User: The target is a RidA family protein from Deinococcus.

Target sequence: MDKALSLQARTFRIGLDSEEAAAHAGLLSRQVYLVLGRLIAELRAQQCTLRDVHRLTFLVTDIGSMGEAYECLEQLNDLNDPPAGSAVVVPALTHSGALVEVECVCSPEGTRTPAKAPQG

Starting nanobody, numbered sequentially along the chain: QVQLQESGGGLVQAGGSLRLSCAASGSISEIFDTGWYRQAPGKEREQVAGISSRGRTRYADSVKGRFTISRDNDTVYLQMNSLKPEDTAVYYCAAGLGLSRGSLSGVAYWGQGTQVTVSS

Predicted structure:
Amino acid sequence: MDKALSLQARTFRIGLDSEEAAAHAGLLSRQVYLVLGRLIAELRAQQCTLRDVHRLTFLVTDIGSMGEAYECLEQLNDLNDPPAGSAVVVPALTHSGALVEVECVCSPEGTRTPAKAPQG
Amino acid sequence: QVQLQESGGGLVQAGGSLRLSCAASGSISEIFDTGWYRQAPGKEREQVAGISSRGRTRYADSVKGRFTISRDNDTVYLQMNSLKPEDTAVYYCAAGLGLSRGSLSGVAYWGQGTQVTVSS
């Protein structure tokens, strides 16, 4: 990670709360929709857009859900200047019933075009 | 909670036109696709048309040249011209991912449906 980006970057994780995870258990596409909507809302609250995001990482609970995560990343690639993206399988997420969460790394000051790293 | 509400269905004679509308109670604009699907009695639900947030469209072969999907803010329309009795079905608005590429499994939310009946 670029040192300048590390000093300015914010990392946050978006997932459903416990009631939502229970209400949408087994409904992967519904959970993806809700988590992405919250990500966009959180970015707006920080006066950011997806262009300010350096990386999105989808965390899923089983290998069968990776296809949906990559479909989402493919859809994001249709944006101008899309974020870097990846997906990983994890043993468990925050709440019972949660199938997906997303971790976002963004910089409120700029685009994903990094400033030069500081020199010692 | 996202709610999708269809309107504009009804009875029409063959060769006629109808315009369906789908209003969303949540944001469906930035990275999500919308689509129109239909289901005739005893048949599987099928996609009629899909549109991406950037305006990319897809149509079923059976409706190409007759139907047009379009978007204006959070409202999605389906203009249906040259209607045929085989177009008779319940039409559903949908939101999700991959719908501009024909996905059914990527649907996160369905509307209640609106009946379209085309008489000969």
């Amino acid at each position: 990670m670029d040192k300048a980006l590390s000093l300015q970057a914010r990392t946050f994780r978006i997932g459903l709360d416990s009631e939502e995870a229970a209400a949408h258990a087994g409904l992967l596409s519904r959970q993806v929709y809700l988590v992405l909507g919250r990500l966009i809302a959180e970015l707006r609250a920080q006066q950011c857009t997806l262009r300010d995001v350096h990386r999105l990482t989808f965390l899923v609970t089983d290998i069968g859900s990776m296809g949906e995560a990559y479909e989402c990343l493919e859809q994001l690639n249709d944006l101008n200047d899309p974020p870097a993206g990846s997906a990983v399988v994890v043993p468990a997420l925050t709440h019972s019933g949660a199938l997906v969460e997303v971790e976002c790394v963004c910089s409120p000051e700029g685009t994903r075009t990094p400033a030069k790293a500081p020199q010692g | 909670q996202v709610q999708l509400q269809e309107s504009g269905g009804g009875l029409v004679q063959a060769g006629g036109s109808l315009r369906l509308s789908c209003a969303a109670s949540g944001s469906i604009s930035e990275i999500f696709d919308t689509g129109w699907y239909r289901q005739a009695p005893g048949k599987e639900r099928e996609q009629v048309a899909g549109i991406s947030s950037r305006g990319r469209t897809r149509y079923a072969d059976s409706v190409k040249g007759r139907f047009t999907i379009s978007r204006d803010n959070d409202t999605v329309y389906l203009q249906m011209n040259s209607l045929k009795p085989e177009d008779t079905a319940v039409y559903y608005c949908a939101a999700g991912l991959g719908l501009s590429r024909g996905s059914l499994s990527g649907v996160a939310y369905w509307g209640q449906g609106t009946q379209v009946t085309v008489s000969s």

Reply: All structures and outcomes here come from predictions of the interface, not from measurements of binding.

User: The first variant has the binder swaps Leu97Val and Tyr109Phe, both in CDR3. Leu97 packs against the target's Val32, Leu36, Cys72 and Gln75, and Tyr109 against its Arg30 and Tyr33. What happens?

Reply: The pair is predicted to impair binding, so the starting design remains the baseline. The variant has no reliable pose from which to read contacts. Valine may be too short for this patch, or the tyrosine hydroxyl may matter.

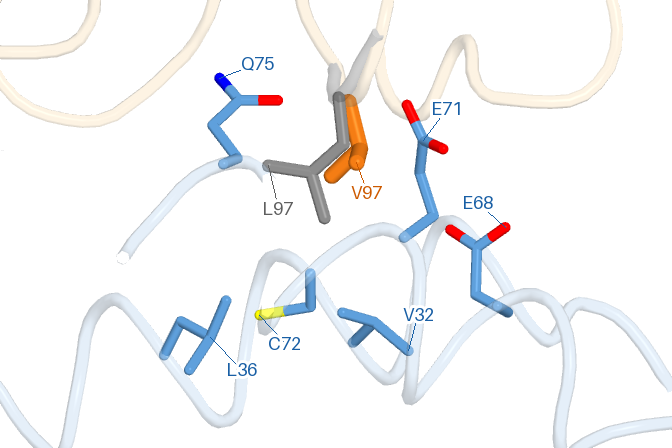
Leu97Val, laid onto the earlier pose near the target's Val32, Leu36, Cys72 and Gln75, with the old side chain gray, the new one orange and target residues blue. Throughout, dashed lines are the polar contacts of just the one model drawn; the description keeps to bonds found in a majority of the models.

User: What about Leu97Ile, at that same patch, with Ser105Ala? Ser105, also in CDR3, hydrogen-bonds through its backbone to the target's Ser29.

Reply: Predicted affinity is higher, and this becomes the baseline. Ile97 touches the target's Leu36, Glu71, Cys72 and Gln75, and Ala105 keeps the backbone bond, though binder Ile31 loses contact with target Leu79. Isoleucine's branching may fit the patch better, but either swap could be responsible.

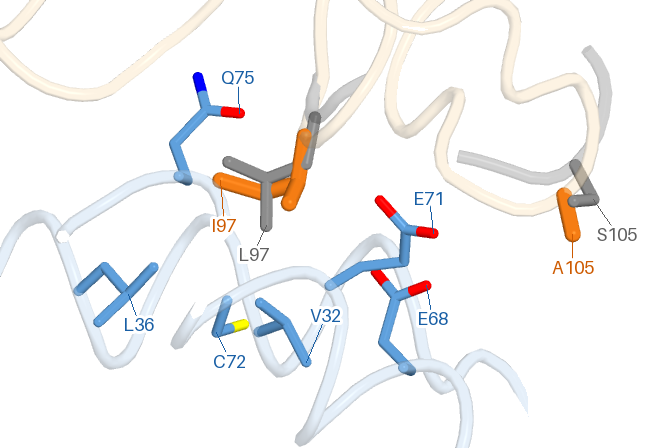
Leu97Ile and Ser105Ala, with the target's Val32, Leu36, Glu71, Cys72 and Gln75.

User: Next are Phe32Tyr in CDR1, Arg58Tyr in CDR2 and Ala95Ser in CDR3. Phe32 rests on the target's Tyr33 and Leu36, Arg58 has no steady contact, and Ala95 now only grazes Tyr33.

Reply: This is a far better predicted binder, and all three swaps enter the baseline. Tyr32 packs against the target's Tyr33 and hydrogen-bonds to the backbone of Tyr33 and Gly37. Ser95 also packs and hydrogen-bonds with Tyr33. Binder Tyr58 makes no steady contact, and Arg54 stops packing against target Asp78. The added hydroxyls probably help anchor both loops to one target helix.

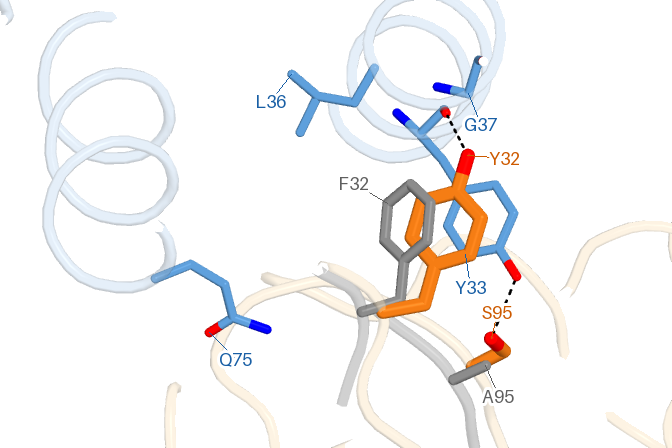
Phe32Tyr and Ala95Ser beside the target's Tyr33, Leu36 and Gly37.

User: And Glu30Arg with Asp33Gln, in CDR1? Glu30 brushes the target's Leu50 and Leu79, while Asp33 hydrogen-bonds to its Gln75.

Reply: Together they are computed to be strongly unfavorable, and the baseline stands. No dependable pose emerges. Glutamine is longer than aspartate and uncharged, which could spoil the bond to Gln75, though the charge reversal at binder position 30 may also contribute.

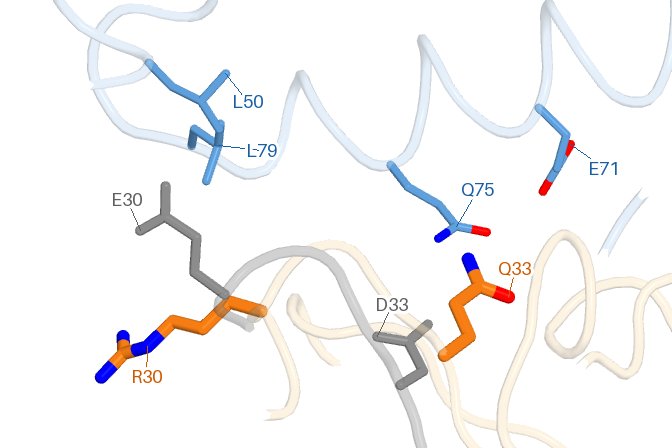
Asp33Gln and Glu30Arg, with the target's Leu50, Glu71, Gln75 and Leu79.

User: How do Ile31Leu and Ile97Phe fare? Ile31, in CDR1, lies against the target's Leu36 and Ile40, with a backbone bond to Gln75. In this baseline, Ile97 contacts Leu36, Cys72 and Gln75.

Reply: Predicted affinity is much lower, so neither is kept. Leu31 holds its backbone bond but trades the target's Ile40 for Leu76. Phe97 adds contacts with Val32 and Tyr33, while binder Arg101 loses a hydrogen bond to Gln75. The larger ring may crowd the site even as it touches more residues.

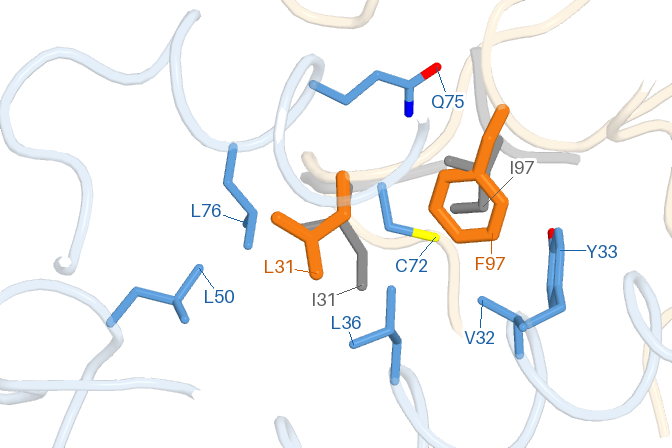
Ile97Phe and Ile31Leu among the target's Val32, Tyr33, Leu36, Gln75 and Leu76.

User: Consider Arg54Asn and Tyr109Trp. Arg54, in CDR2, leans on the target's Leu79, and Tyr109 on its Arg30 and Tyr33.

Reply: The variant is a much poorer predicted binder and is set aside. Asn54 gives up Leu79 for a hydrogen bond to the backbone of target Asp78, and Trp109 keeps tyrosine's partners. Losing arginine's long chain or accommodating a bulkier ring could be the cost.

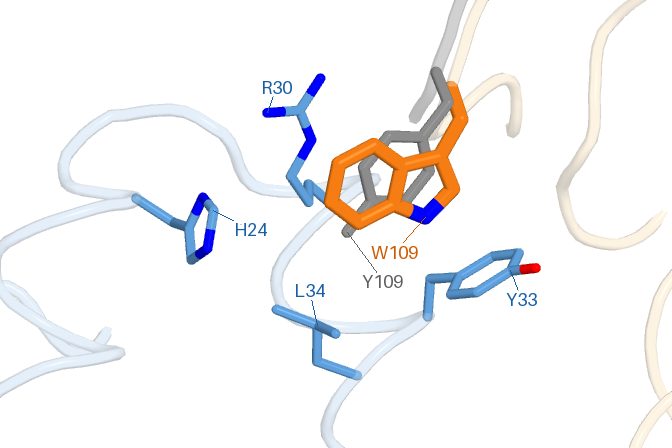
Tyr109Trp with the target's His24, Arg30, Tyr33 and Leu34.

User: What if Tyr32Phe and Ser95Ala restore two starting residues? Tyr32 and Ser95 both pack and hydrogen-bond with the target's Tyr33, and Tyr32 also bonds to the Gly37 backbone.

Reply: The reversal is predicted to destabilize the complex, so the baseline holds. Phe32 packs against the target's Tyr33 and Leu36 without hydrogen bonds, and Ala95 has no lasting contact. Since binder Tyr58 is still present, this supports a role for the hydroxyl pair, without separating the two.

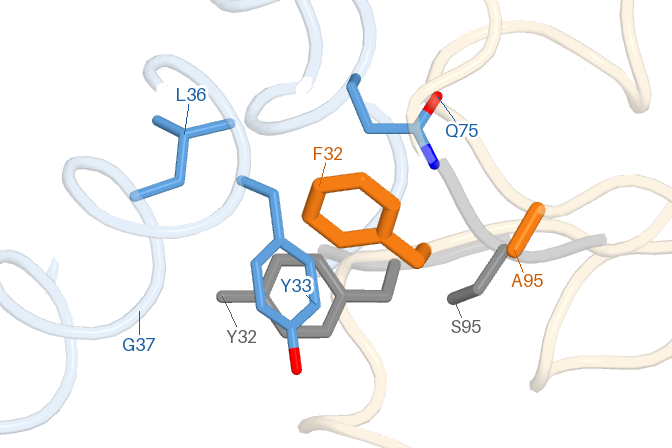
Tyr32Phe and Ser95Ala near the target's Tyr33, Leu36 and Gly37.

User: Take Tyr32Leu, Gly98Met and Ala105Val. Tyr32 holds the target's Tyr33 and Gly37. In CDR3, the Gly98 backbone bonds to target Gln75, and the Ala105 backbone to Ser29.

Reply: These are predicted to impair binding severely and are dropped. The modelled placement is too uncertain to show contacts. Leucine lacks tyrosine's ring and hydroxyl, and methionine may not fit where glycine lets the backbone approach closely, but no single swap can be blamed.

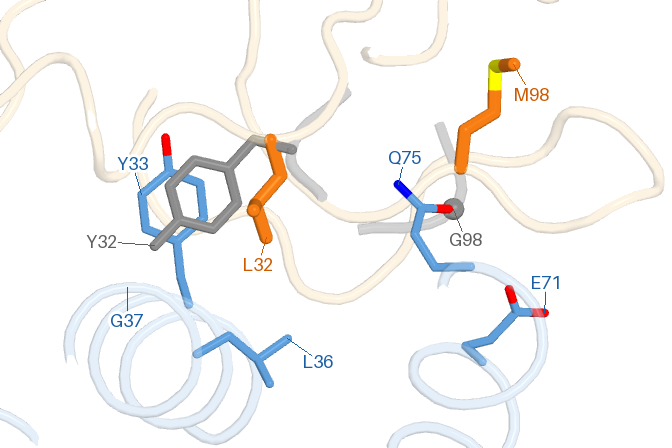
Tyr32Leu and Gly98Met, laid onto the earlier pose near the target's Tyr33, Gly37 and Gln75.

User: What of Ser27Trp with Ile97His? Ser27, in CDR1, skims the target's Tyr33, and Ile97 sits against its Leu36, Cys72 and Gln75.

Reply: Predicted affinity falls sharply, leaving the baseline in place. Trp27 finds no steady partner. His97 packs against Leu36 and Cys72 and hydrogen-bonds to Gln75. Binder Arg101 loses its own bond to Gln75, while Arg54 gains contact with target Asp78. A polar ring may be a poor match for this largely nonpolar patch.

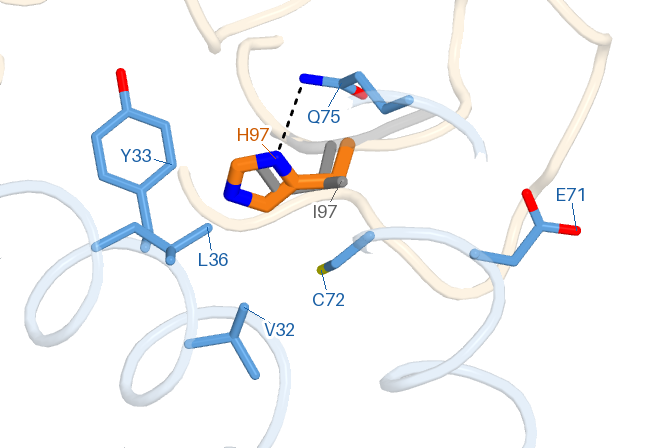
Ile97His with the target's Val32, Leu36, Cys72 and Gln75.

User: And Asp33Leu with Ile97Leu? Asp33 hydrogen-bonds to the target's Gln75, which Ile97 also touches, along with Leu36 and Cys72.

Reply: The combination is computed to be highly unfavorable and is not adopted. It yields no trustworthy pose. The starting design has a modelled pose with Leu97, so suspicion falls more on Leu33, whose side chain cannot hydrogen-bond.

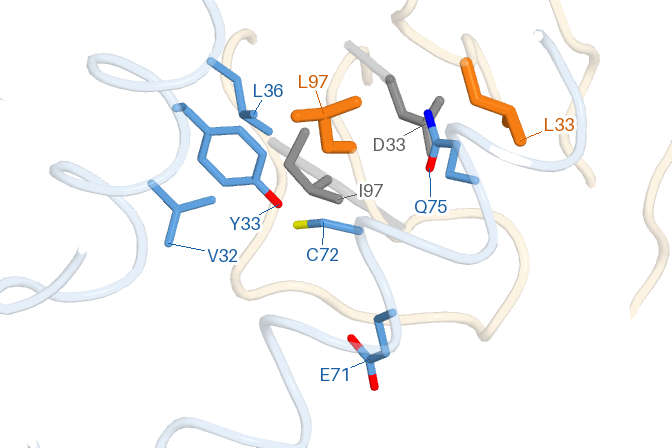
Ile97Leu and Asp33Leu near the target's Leu36, Glu71, Cys72 and Gln75.

User: Now Ser27Phe and Tyr32Asp. Ser27 only just reaches the target's Tyr33, whereas Tyr32 packs against it and bonds to the backbone there and at Gly37.

Reply: This is a poorer predicted binder, so the baseline stays. Phe27 remains marginal. Asp32 packs and hydrogen-bonds with Tyr33, but the Gly37 bond is gone. Binder Ser95 loses its hold on Tyr33, while Ile97 gains a contact there. A short acid seems unable to reproduce tyrosine's reach along the helix.

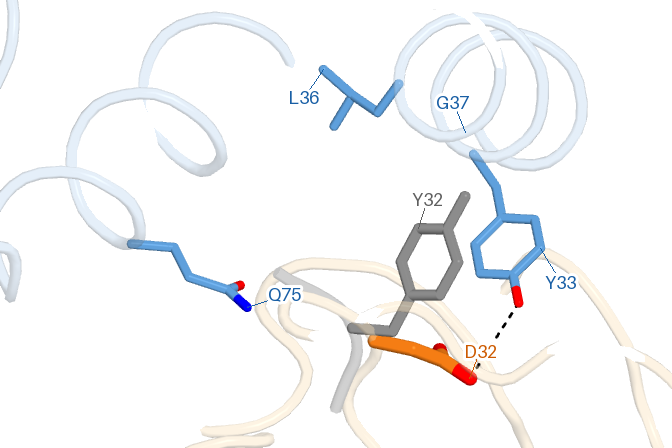
Tyr32Asp beside the target's Tyr33, Leu36 and Gly37.

User: How about Arg54Ile and Gly96Val? Arg54 lies against the target's Leu79, and Gly96, in CDR3, grazes its Tyr33.

Reply: They are predicted to destabilize the complex greatly, and both are discarded. With no credible pose, the cause is uncertain. Valine could restrict a loop that needs glycine's flexibility, or isoleucine could lack arginine's reach.

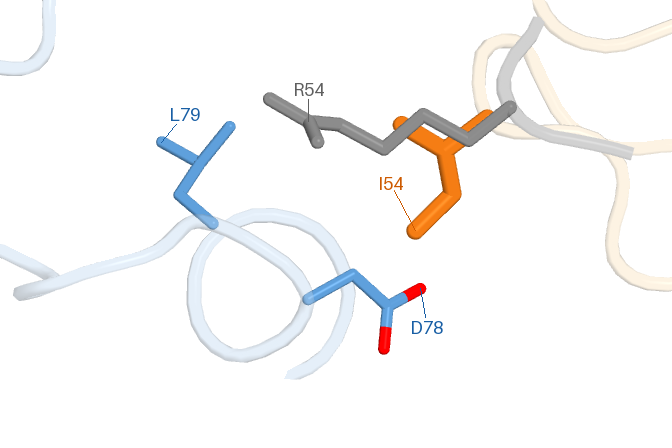
Arg54Ile, laid onto the earlier pose next to the target's Asp78 and Leu79.

User: Suppose Ser27Phe comes with Ile31Thr. Ser27 brushes the target's Tyr33, and Ile31 contacts its Leu36 and Ile40, with a backbone bond to Gln75.

Reply: Predicted affinity is lower, and the baseline is retained. Phe27 still only brushes Tyr33, and Thr31 keeps isoleucine's partners. Binder Tyr32 and Ile97 gain contacts with target Leu36 and Val32 respectively, but Arg101 loses its Gln75 bond. Threonine, smaller and polar, may cover the nonpolar surface less well.

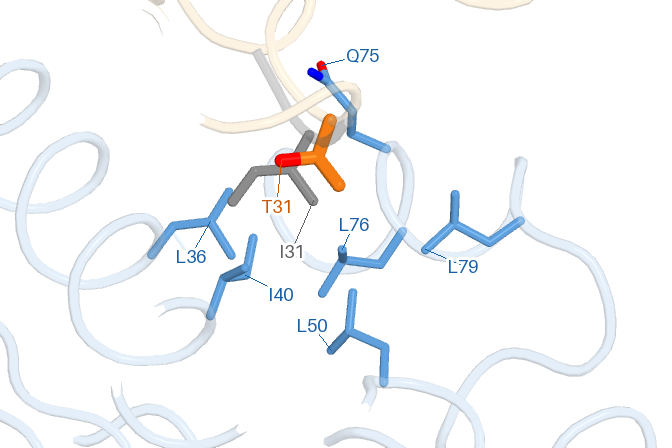
Ile31Thr among the target's Leu36, Ile40, Gln75, Leu76 and Leu79.

User: What about Glu30Ser, Arg54Ser and Ile97Leu? Glu30 lightly touches the target's Leu50 and Leu79, Arg54 packs against Leu79, and Ile97 against Leu36, Cys72 and Gln75.

Reply: The set is computed to be unfavorable and is not carried forward. Ser30 has no steady contact, Ser54 only skims target Asp78, and Leu97 keeps Cys72 and Gln75 but misses Leu36. Binder Ile31 and Tyr32 pick up Leu79 and Leu36 respectively, apparently too little to compensate.

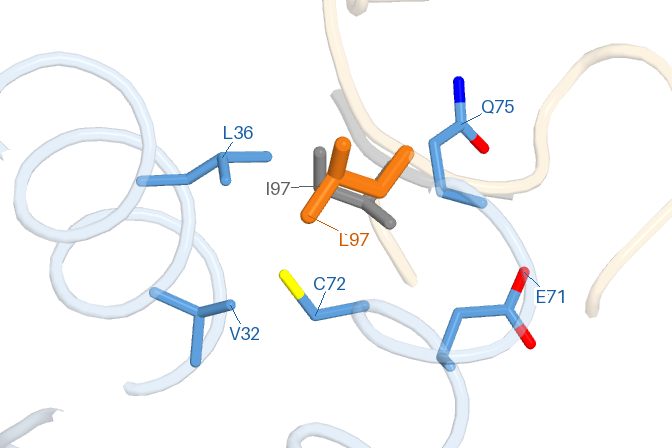
Ile97Leu with the target's Val32, Leu36, Cys72 and Gln75.

User: And Ile28Tyr with Ser103His? Ile28, in CDR1, has no steady target contact, and Ser103, in CDR3, grazes the target's Glu71.

Reply: These swaps are predicted to improve binding and join the baseline. Tyr28 has no steady partner either, and His103 only grazes Glu71, so their own contacts do not explain the gain. Binder Glu30 and Ile31 now pack against target Leu79, and Tyr32 packs against Gly37 instead of hydrogen-bonding to it. CDR1 may be settling differently.

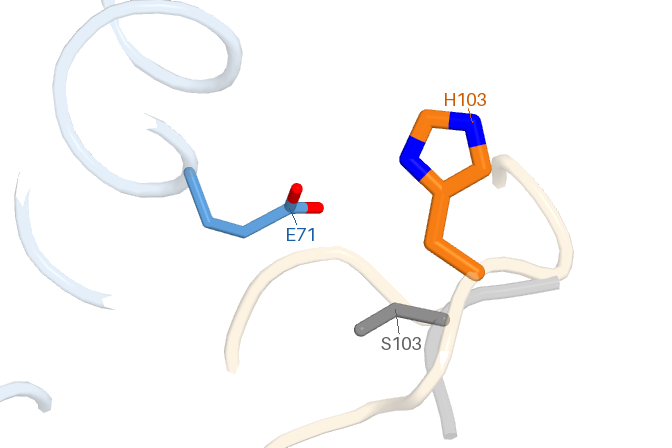
Ser103His near the target's Glu71.

User: Next are Ser53Tyr in CDR2, and Arg101Gln and Val107Lys in CDR3. Ser53 and Val107 lightly touch the target's Leu79 and Ser29 respectively. Arg101 forms salt bridges with its Glu71 and Asp78, packs against Glu74 and hydrogen-bonds to Gln75.

Reply: Predicted affinity is far lower, so the baseline is unchanged. No convincing pose is found. Removing the positive charge that faces this acidic patch is a plausible cause, though the other two swaps may add to it.

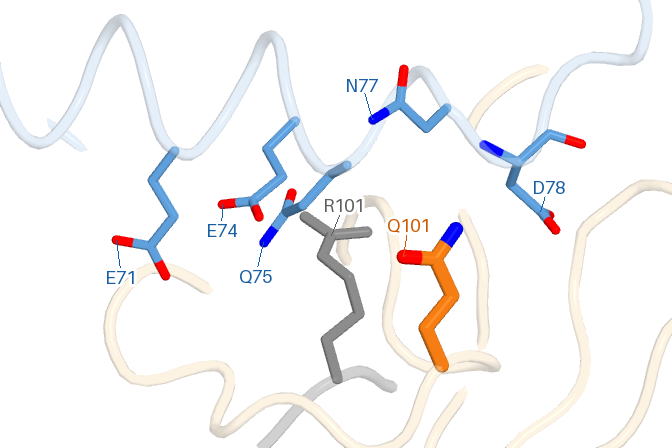
Arg101Gln with the target's Glu71, Glu74, Gln75 and Asp78.

User: What do Tyr28Ile and Ile97Leu do? Tyr28 has no steady contact, and Ile97 now packs against the target's Val32, Leu36 and Gln75.

Reply: They make a much poorer predicted binder, and the baseline stands. Ile28 grazes target Arg44, and Leu97 contacts Leu36, Cys72 and Gln75. Binder Tyr32 goes back from packing against Gly37 to bonding with it, Ile31 stops packing against Gln75, and Arg54 loses a bond to the Leu79 backbone. These small shifts do not clearly explain so large a drop.

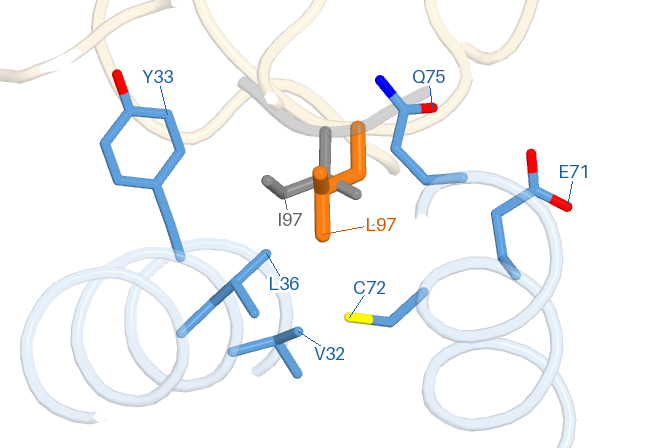
Ile97Leu among the target's Val32, Leu36, Cys72 and Gln75.

User: Which design is best overall?

Reply: The one carrying Ile28Tyr, Phe32Tyr, Arg58Tyr, Ala95Ser, Leu97Ile, Ser103His and Ser105Ala. It is a far better predicted binder than the start, with a confidently modelled interface.

Final sequence: QVQLQESGGGLVQAGGSLRLSCAASGSYSEIYDTGWYRQAPGKEREQVAGISSRGRTYYADSVKGRFTISRDNDTVYLQMNSLKPEDTAVYYCASGIGLSRGHLAGVAYWGQGTQVTVSS

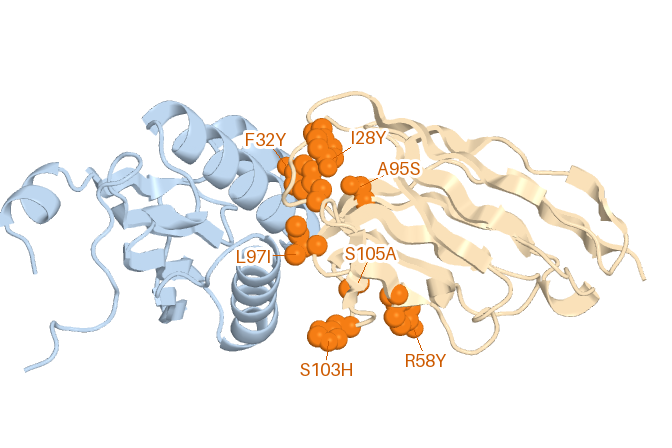
The whole final complex, with the target pale blue, the binder pale orange and side chains that differ from the start as orange spheres.

User: What does this target want from a binder?

Reply: The predictions favor a binder that grips the helical surface around the target's Tyr33 and Gln75. Target Tyr33 is best served by the hydroxyl-bearing pair Tyr32 and Ser95, with binder Val2, Ala108 and Tyr109 packing alongside. Isoleucines at binder positions 31 and 97 suit the nonpolar surface around target Leu36.

On the polar side, the predictions favor binder Asp33 and the Ile31 and Gly98 backbones bonding to Gln75, Arg101 pairing with the target's Glu71 and Asp78, and Arg54 reaching its Leu79.

They disfavor rings or a shorter side chain at binder position 97, replacing Tyr32 or Asp33, shortening either of those arginines, and adding bulk at Gly96 or Gly98. Because every variant combines swaps, these preferences for individual positions remain inferences.